User: The target is PqqD, coenzyme PQQ synthesis protein D, from Pseudonocardiaceae: MSTEQATRIAVGPIRAVNENEYVATVDGGEHRVLLPHWLLAKLVAREYCQDELDGPRAVEAAVRALVEVHPGRPLPDVIEVDRLVRAEHDYLDHLASRLCRH

The starting minibinder is: SLHRSRVRVRVLRAKVERHIRETSEAVRERLGARARARVLSETEDYVTLLFEVASRSPRPKRTYYILYALVYDVVLGV

Here is the predicted structure of the unmutated complex.
Amino acid sequence: MSTEQATRIAVGPIRAVNENEYVATVDGGEHRVLLPHWLLAKLVAREYCQDELDGPRAVEAAVRALVEVHPGRPLPDVIEVDRLVRAEHDYLDHLASRLCRH
Amino acid sequence: SLHRSRVRVRVLRAKVERHIRETSEAVRERLGARARARVLSETEDYVTLLFEVASRSPRPKRTYYILYALVYDVVLGV
Repeated sequence: MSTEQATRIAVGPIRAVNENEYVATVDGGEHRVLLPHWLLAKLVAREYCQDELDGPRAVEAAVRALVEVHPGRPLPDVIEVDRLVRAEHDYLDHLASRLCRH
Repeated sequence: SLHRSRVRVRVLRAKVERHIRETSEAVRERLGARARARVLSETEDYVTLLFEVASRSPRPKRTYYILYALVYDVVLGV
């Protein structure tokens, strides 16, 4: 159920406000996604998949991972990815799995 | 083709030599490359460094992100 819901949601378009912040449209609603540049760099450096990773792809994976760990909850207006990685033990595993899709 | 990846970082003046050494070691270990460090500016307490790596990697954006992560791991201790 949670994986199916996370795959089903419509994520996009995604635009960068700056190197640490994005706006993502999720099922027609806009959400701010705070993805610090150092964290994006670490995700790339971990080589979760062979494809080149960029900010928008990482943001999409981050949103879908949040839906997986908090199924049925409304997405917050502001999604703080670094806080989720630190505070939610399962979140990074879900994020890494989503980065490796395809 | 040869590409140059560049990352800026501001470090405490007292720690500049250590940061350059440790970052250069990390870059050699992870990328098999020599990092060049250049001072861009200085204040009484801080130095802004530019680290540069020349690479023939077919993935220059990946090289940049790895360099960034290595530079900031040394500075932040994370």

Where do they meet?

Model: The site is a helical stretch of the target, His37 to Ala45, plus loop residues including Glu47 and Glu52. The binder's second helix lies against it, and Arg30 reaches in from its first helix. All structures and outcomes here come from prediction, not laboratory measurement.

User: What does Y64T+I66F do to the binder?

Model: Computed binding goes down sharply. Both positions are in the second helix, where Tyr64 hydrogen-bonds to target His37 and Ile66 packs against target Ala45. The variant has no reliable placement. Threonine may be too short, or phenylalanine too bulky.

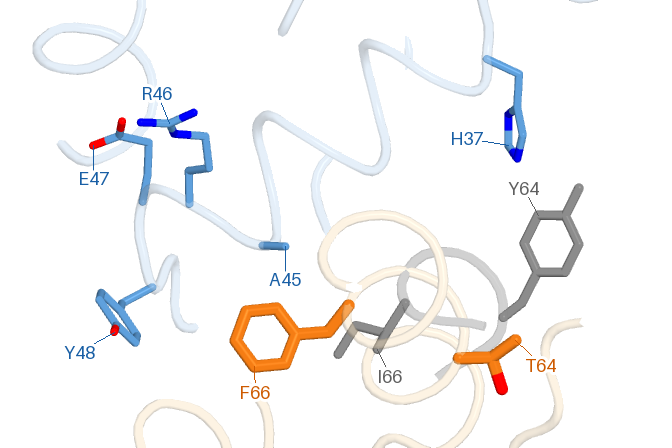
Y64T+I66F near target His37 and Ala45, with old side chains gray, new ones orange and target residues blue. These views use one predicted model apiece and draw its polar contacts as dashes; the description keeps to bonds found in a majority of the models.

User: How about R18E+V53M?

Model: It scores far below the start. Neither Arg18, in the first helix, nor Val53, in a strand, steadily touches the target, so contacts cannot explain why the model no longer docks it confidently.

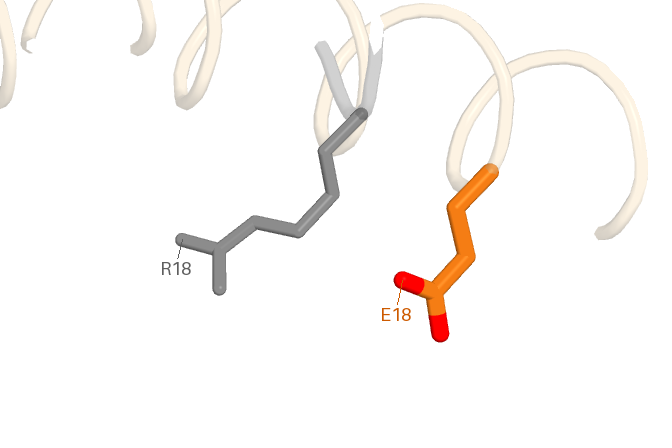
R18E, with the variant laid onto the earlier design's pose.

User: And T23V+D73E?

Model: This is a predicted gain. First-helix position 23 makes no steady contact either way. In the second helix, Glu73 gives up Asp73's salt bridge to target Lys42, while binder Val78 now packs against target Trp38. That nonpolar contact may outweigh the lost charge pair. Both substitutions carry forward.

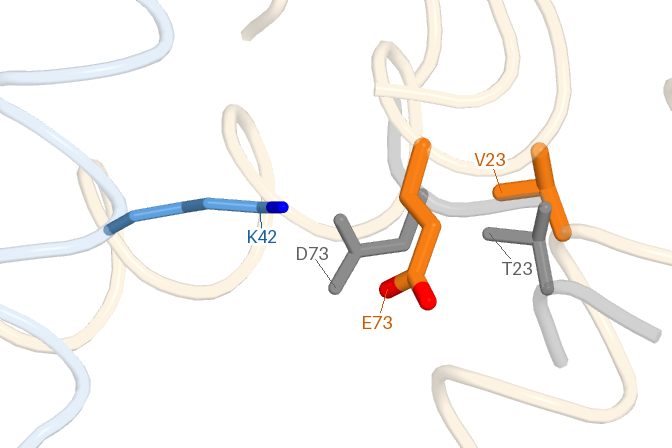
T23V+D73E, shown with target Lys42.

User: What happens with R59N+Y64D+Y65H?

Model: The predicted effect is strongly negative, and no dependable pose remains. Loop residue Arg59 only grazes the target, but Tyr64 bonds to target His37, and second-helix Tyr65 covers target Leu40, Ala41 and Val44. Smaller, more polar replacements probably suit that hydrophobic patch poorly.

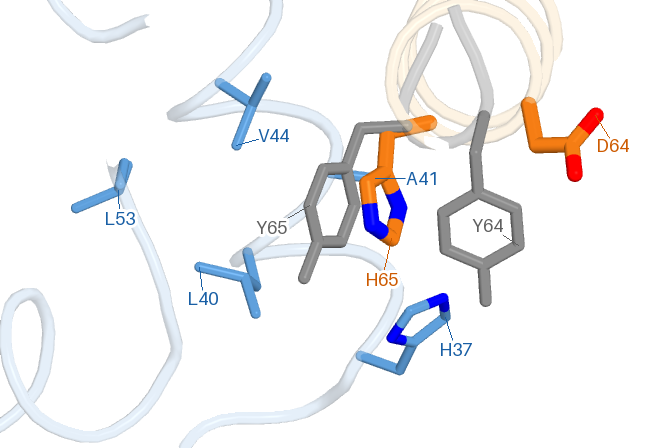
Y64D+Y65H beside target His37, Leu40, Ala41 and Val44.

User: What about P60R+K61R, at the start of the second helix?

Model: The trial scores far below the best design so far. Arg61 forms a salt bridge with target Glu52, which Lys61 only brushes, and position 60 has no steady contact. The contacts don't explain the loss, though proline often helps start a helix.

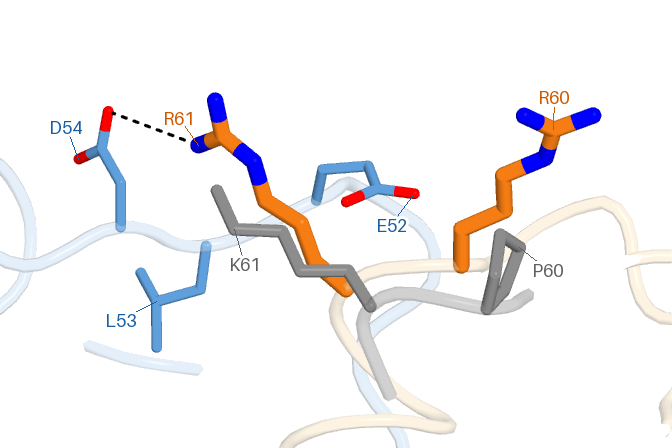
P60R+K61R near target Glu52, Leu53 and Asp54.

User: How does R30W+P60Y fare?

Model: It brings a large predicted loss. Arg30 hydrogen-bonds to the backbone of target Ala45, whereas Trp30 finds no lasting partner. Tyr60 adds no contact. Either the missing bond or the missing proline could be responsible.

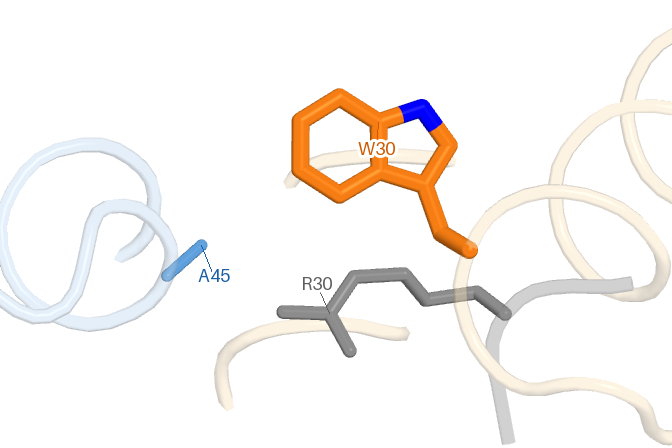
R30W beside target Ala45.

User: And R34P+L67A?

Model: Computed binding goes up, and both are kept. Neither loop position 34 nor second-helix position 67 steadily contacts the target, before or after. Proline might stiffen the loop, but the interface offers no explanation.

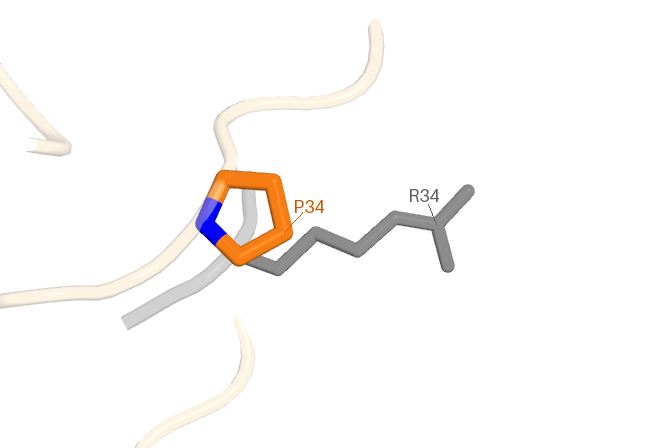
R34P, with no target residue close enough to draw.

User: What comes of R18E+E44G+L76F?

Model: The predicted effect is positive, so all three carry forward. They sit in the first helix, a loop and the second helix respectively, and none makes a steady target contact, so any benefit is presumably indirect. Glu18 is tolerated here, which casts suspicion on V53M in the earlier pairing.

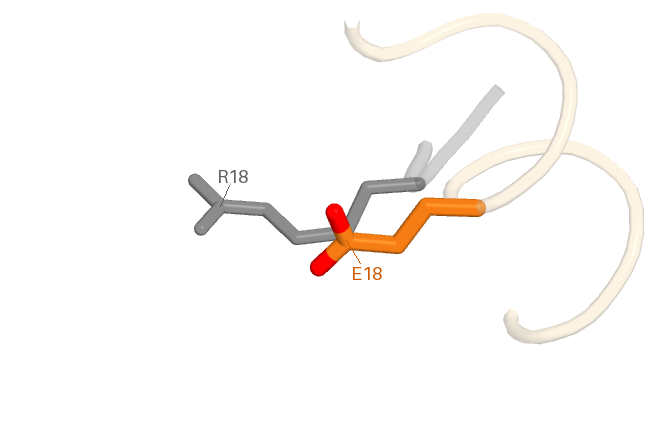
R18E, with no target residue in drawing range.

User: What does A14S+Y68E do?

Model: Computed binding goes down steeply. First-helix position 14 has no steady contact. In the second helix, Tyr68 packs against target His37, Trp38 and Ala41. Glu68 keeps His37 and Ala41, even hydrogen-bonding to the histidine, but loses Trp38. Binder Tyr64 also loses its bond to target His37, while Arg30 gains a salt bridge to target Glu47. The new polar contacts seem a poor exchange for aromatic packing.

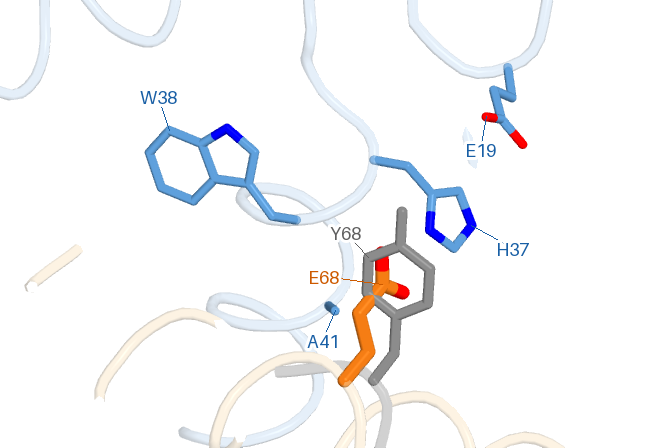
Y68E among target His37, Trp38 and Ala41.

User: How about K61H+I66V?

Model: This scores above the best design so far and replaces it. Lys61 only skims target Glu52, whereas His61 packs against target Val44, Glu52 and Leu53 and hydrogen-bonds to the Leu53 backbone. Val66 keeps the contact with target Ala45. The compact, polar ring plausibly fits between the target's helix and loop, though this trial cannot separate the two substitutions.

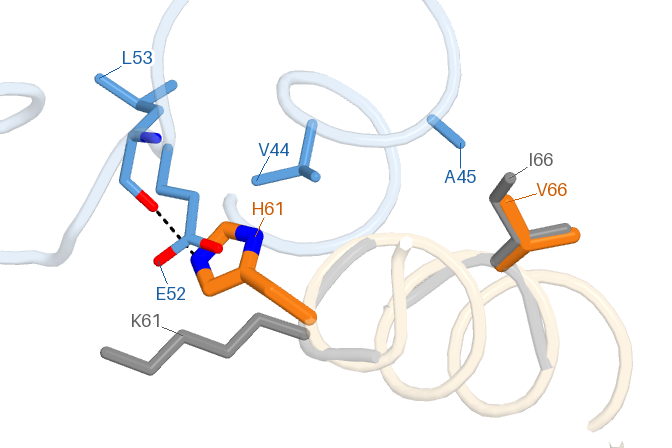
K61H+I66V with target Val44, Ala45, Glu52 and Leu53.

User: And Y65Q+V78N?

Model: The predicted loss is large, and the binder's position becomes uncertain. Tyr65 spans target His37, Leu40, Ala41 and Val44, while terminal Val78 rests on target Trp38. Polar amides are likely poor stand-ins on these mostly nonpolar surfaces.

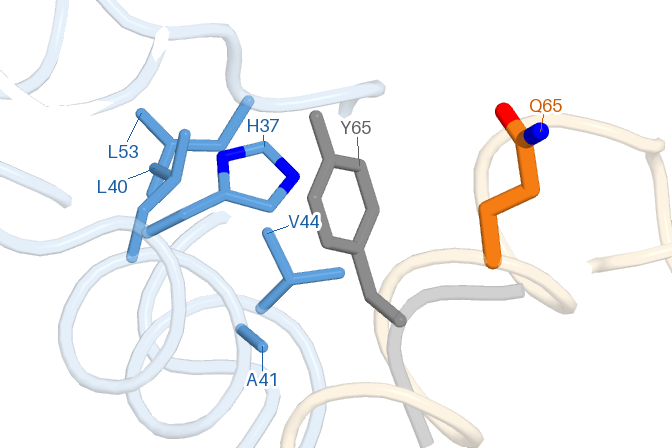
Y65Q laid onto the earlier pose, near target His37, Leu40, Ala41 and Val44.

User: What happens with H61R+Y64R+Y68E?

Model: It scores far below the best design so far. Arg61 forms a salt bridge with target Glu52 but abandons Val44 and Leu53. Arg64 loses the bond to target His37, and Glu68 hydrogen-bonds there without the tyrosine's packing. Long charged side chains apparently cannot replace the surface these rings cover.

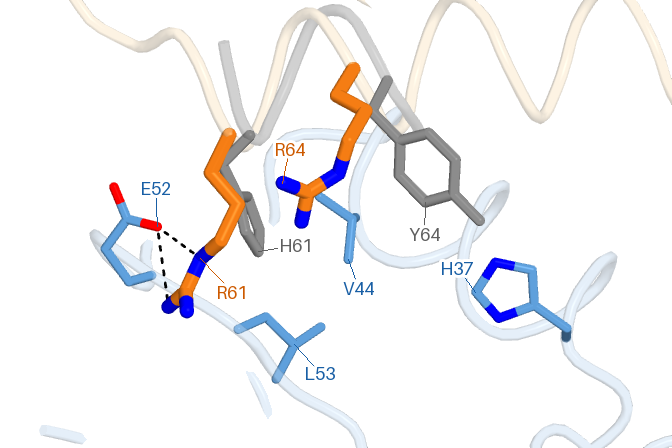
H61R+Y64R near target His37, Val44, Glu52 and Leu53.

User: What about R59K+Y72Q?

Model: The predicted effect is heavily negative. Arg59 now has a salt bridge to target Glu47, and Lys59, despite its equal charge, only grazes Glu47 and Gln50. Second-helix Gln72 still touches target Trp38, as Tyr72 does, but binder His61 loses its packing on target Val44 and Leu53. Arginine's broad charged tip may help seat this end.

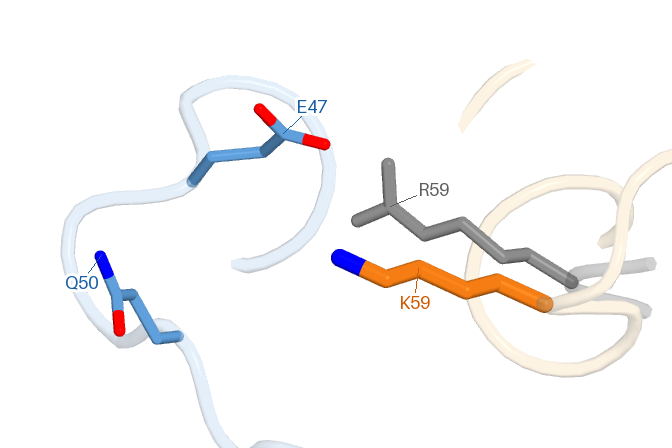
R59K near target Glu47 and Gln50.

User: How does V66G+Y68L fare?

Model: Computed binding goes down a long way. Gly66 hardly reaches target Ala45, and Leu68 keeps target His37 and Ala41 but loses Trp38. Binder His61 slips off target Val44 and Leu53, although Arg62 gains a bond to the backbone of target Cys49. Glycine may loosen the helix, and hydrophobicity alone may not suffice at 68.

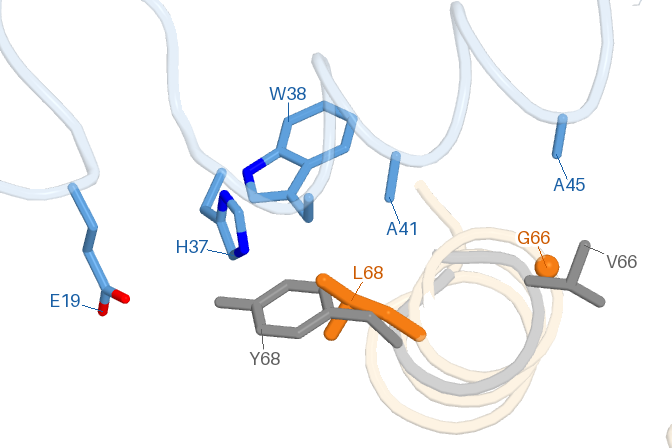
V66G+Y68L with target His37, Trp38, Ala41 and Ala45.

User: And R30G+R62Y?

Model: This gives a large predicted loss, with no trustworthy pose. Arg30 by now only brushes target Ala45, but second-helix Arg62 packs against target Glu47 and forms a salt bridge with it. Tyrosine cannot supply that charge, and glycine may also weaken the first helix.

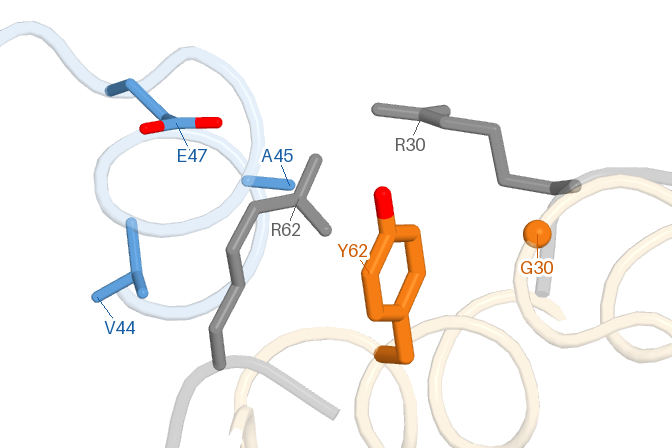
R30G+R62Y laid onto the earlier pose, near target Ala45 and Glu47.

User: What does R30L+V66L do?

Model: It scores far below the best design so far. Leu30 makes no steady contact, while Leu66 still packs against target Ala45. Binder Arg62 gains a bond to that alanine's backbone, but His61 loses its packing on target Val44 and Leu53. Leucine's shape at 66 may nudge the helix, though R30L could also contribute.

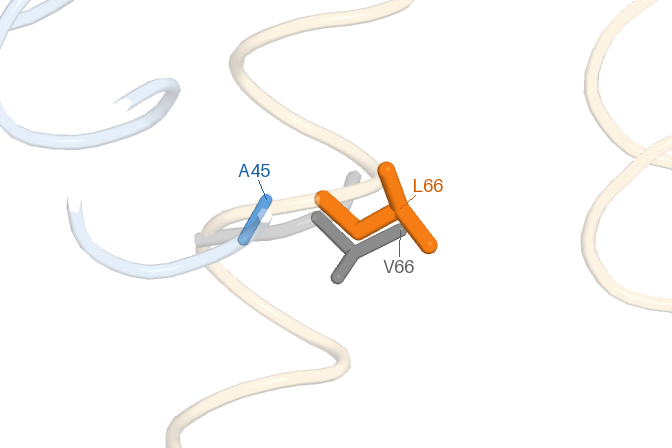
V66L beside target Ala45.

User: How about R59N+V78Y?

Model: The predicted effect is negative. Tyr78 keeps target Trp38 and adds a backbone hydrogen bond with target Lys42, and binder Arg62 bonds to the backbone of target Ala45. However, Asn59 loses the salt bridge to target Glu47, and His61 again gives up packing on target Val44 and Leu53. Those losses appear to outweigh the additions.

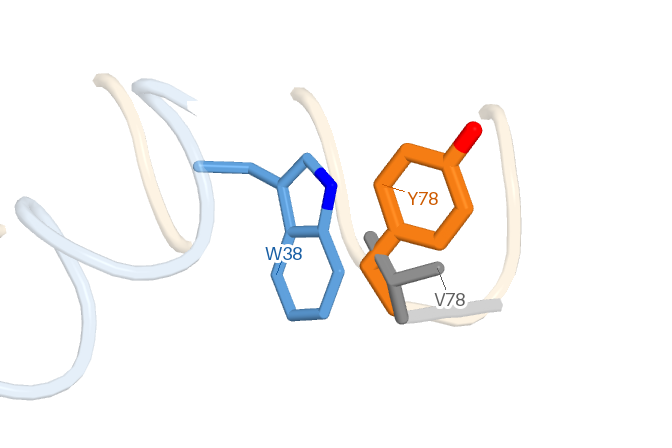
V78Y beside target Trp38.

User: What comes of H61R+Y65N?

Model: Computed binding goes down sharply, and the model cannot place the binder with confidence. His61 and Tyr65 flank target Val44 and between them also cover target His37, Leu40, Ala41, Glu52 and Leu53. Removing both rings probably strips away the center of the interface.

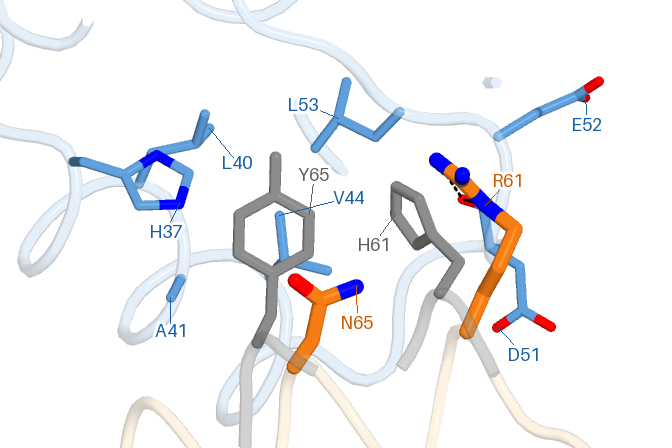
H61R+Y65N near target Leu40, Val44, Glu52 and Leu53.

User: And Y64F+Y65F?

Model: The result is a large predicted loss, without a reliable pose. Both rings remain and only the hydroxyls go. Phe64 cannot make the side-chain hydrogen bond to target His37, which may be the cause, but a role for Tyr65's hydroxyl cannot be excluded.

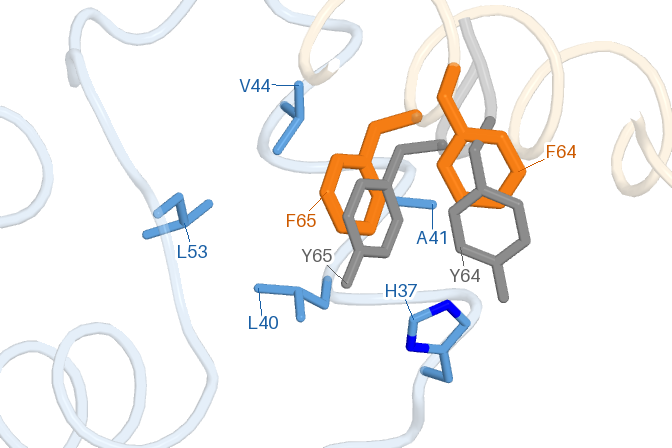
Y64F+Y65F near target His37, Leu40, Ala41 and Val44.

User: Which design is best overall?

Model: The one combining R18E+T23V+R34P+E44G+K61H+I66V+L67A+D73E+L76F scores far above the start and has a confidently predicted interface. Its sequence is: SLHRSRVRVRVLRAKVEEHIREVSEAVRERLGAPARARVLSETGDYVTLLFEVASRSPRPHRTYYVAYALVYEVVFGV

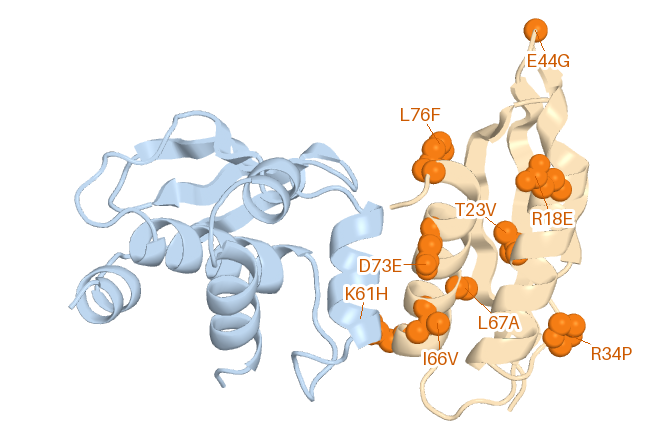
The final complex, target pale blue and binder pale orange, with side chains that differ from the start as orange spheres.

User: So what does this target want from a binder?

Model: The predictions favor a helix that lays rings along the target's helix. Binder Tyr65 covers target His37, Leu40, Ala41 and Val44, Tyr64 hydrogen-bonds to His37, and Tyr68 reaches Trp38, which binder Tyr72 and Val78 also touch. Compact nonpolar side chains fit opposite the target's alanines, with Val66 on Ala45 and Ala69 on Ala41 and Lys42. At the target's loop, the predictions favor His61 against Val44, Glu52 and Leu53, with binder Arg59 and Arg62 pairing with target Glu47.

They disfavor trading those rings for charged or small polar side chains, removing the hydroxyls at 64 and 65 together, replacing the arginines or Pro60, and putting glycine, leucine or phenylalanine at 66. An added salt bridge or hydrogen bond does not rescue designs that lose packing. Because substitutions always come in groups, each single-position preference remains an inference.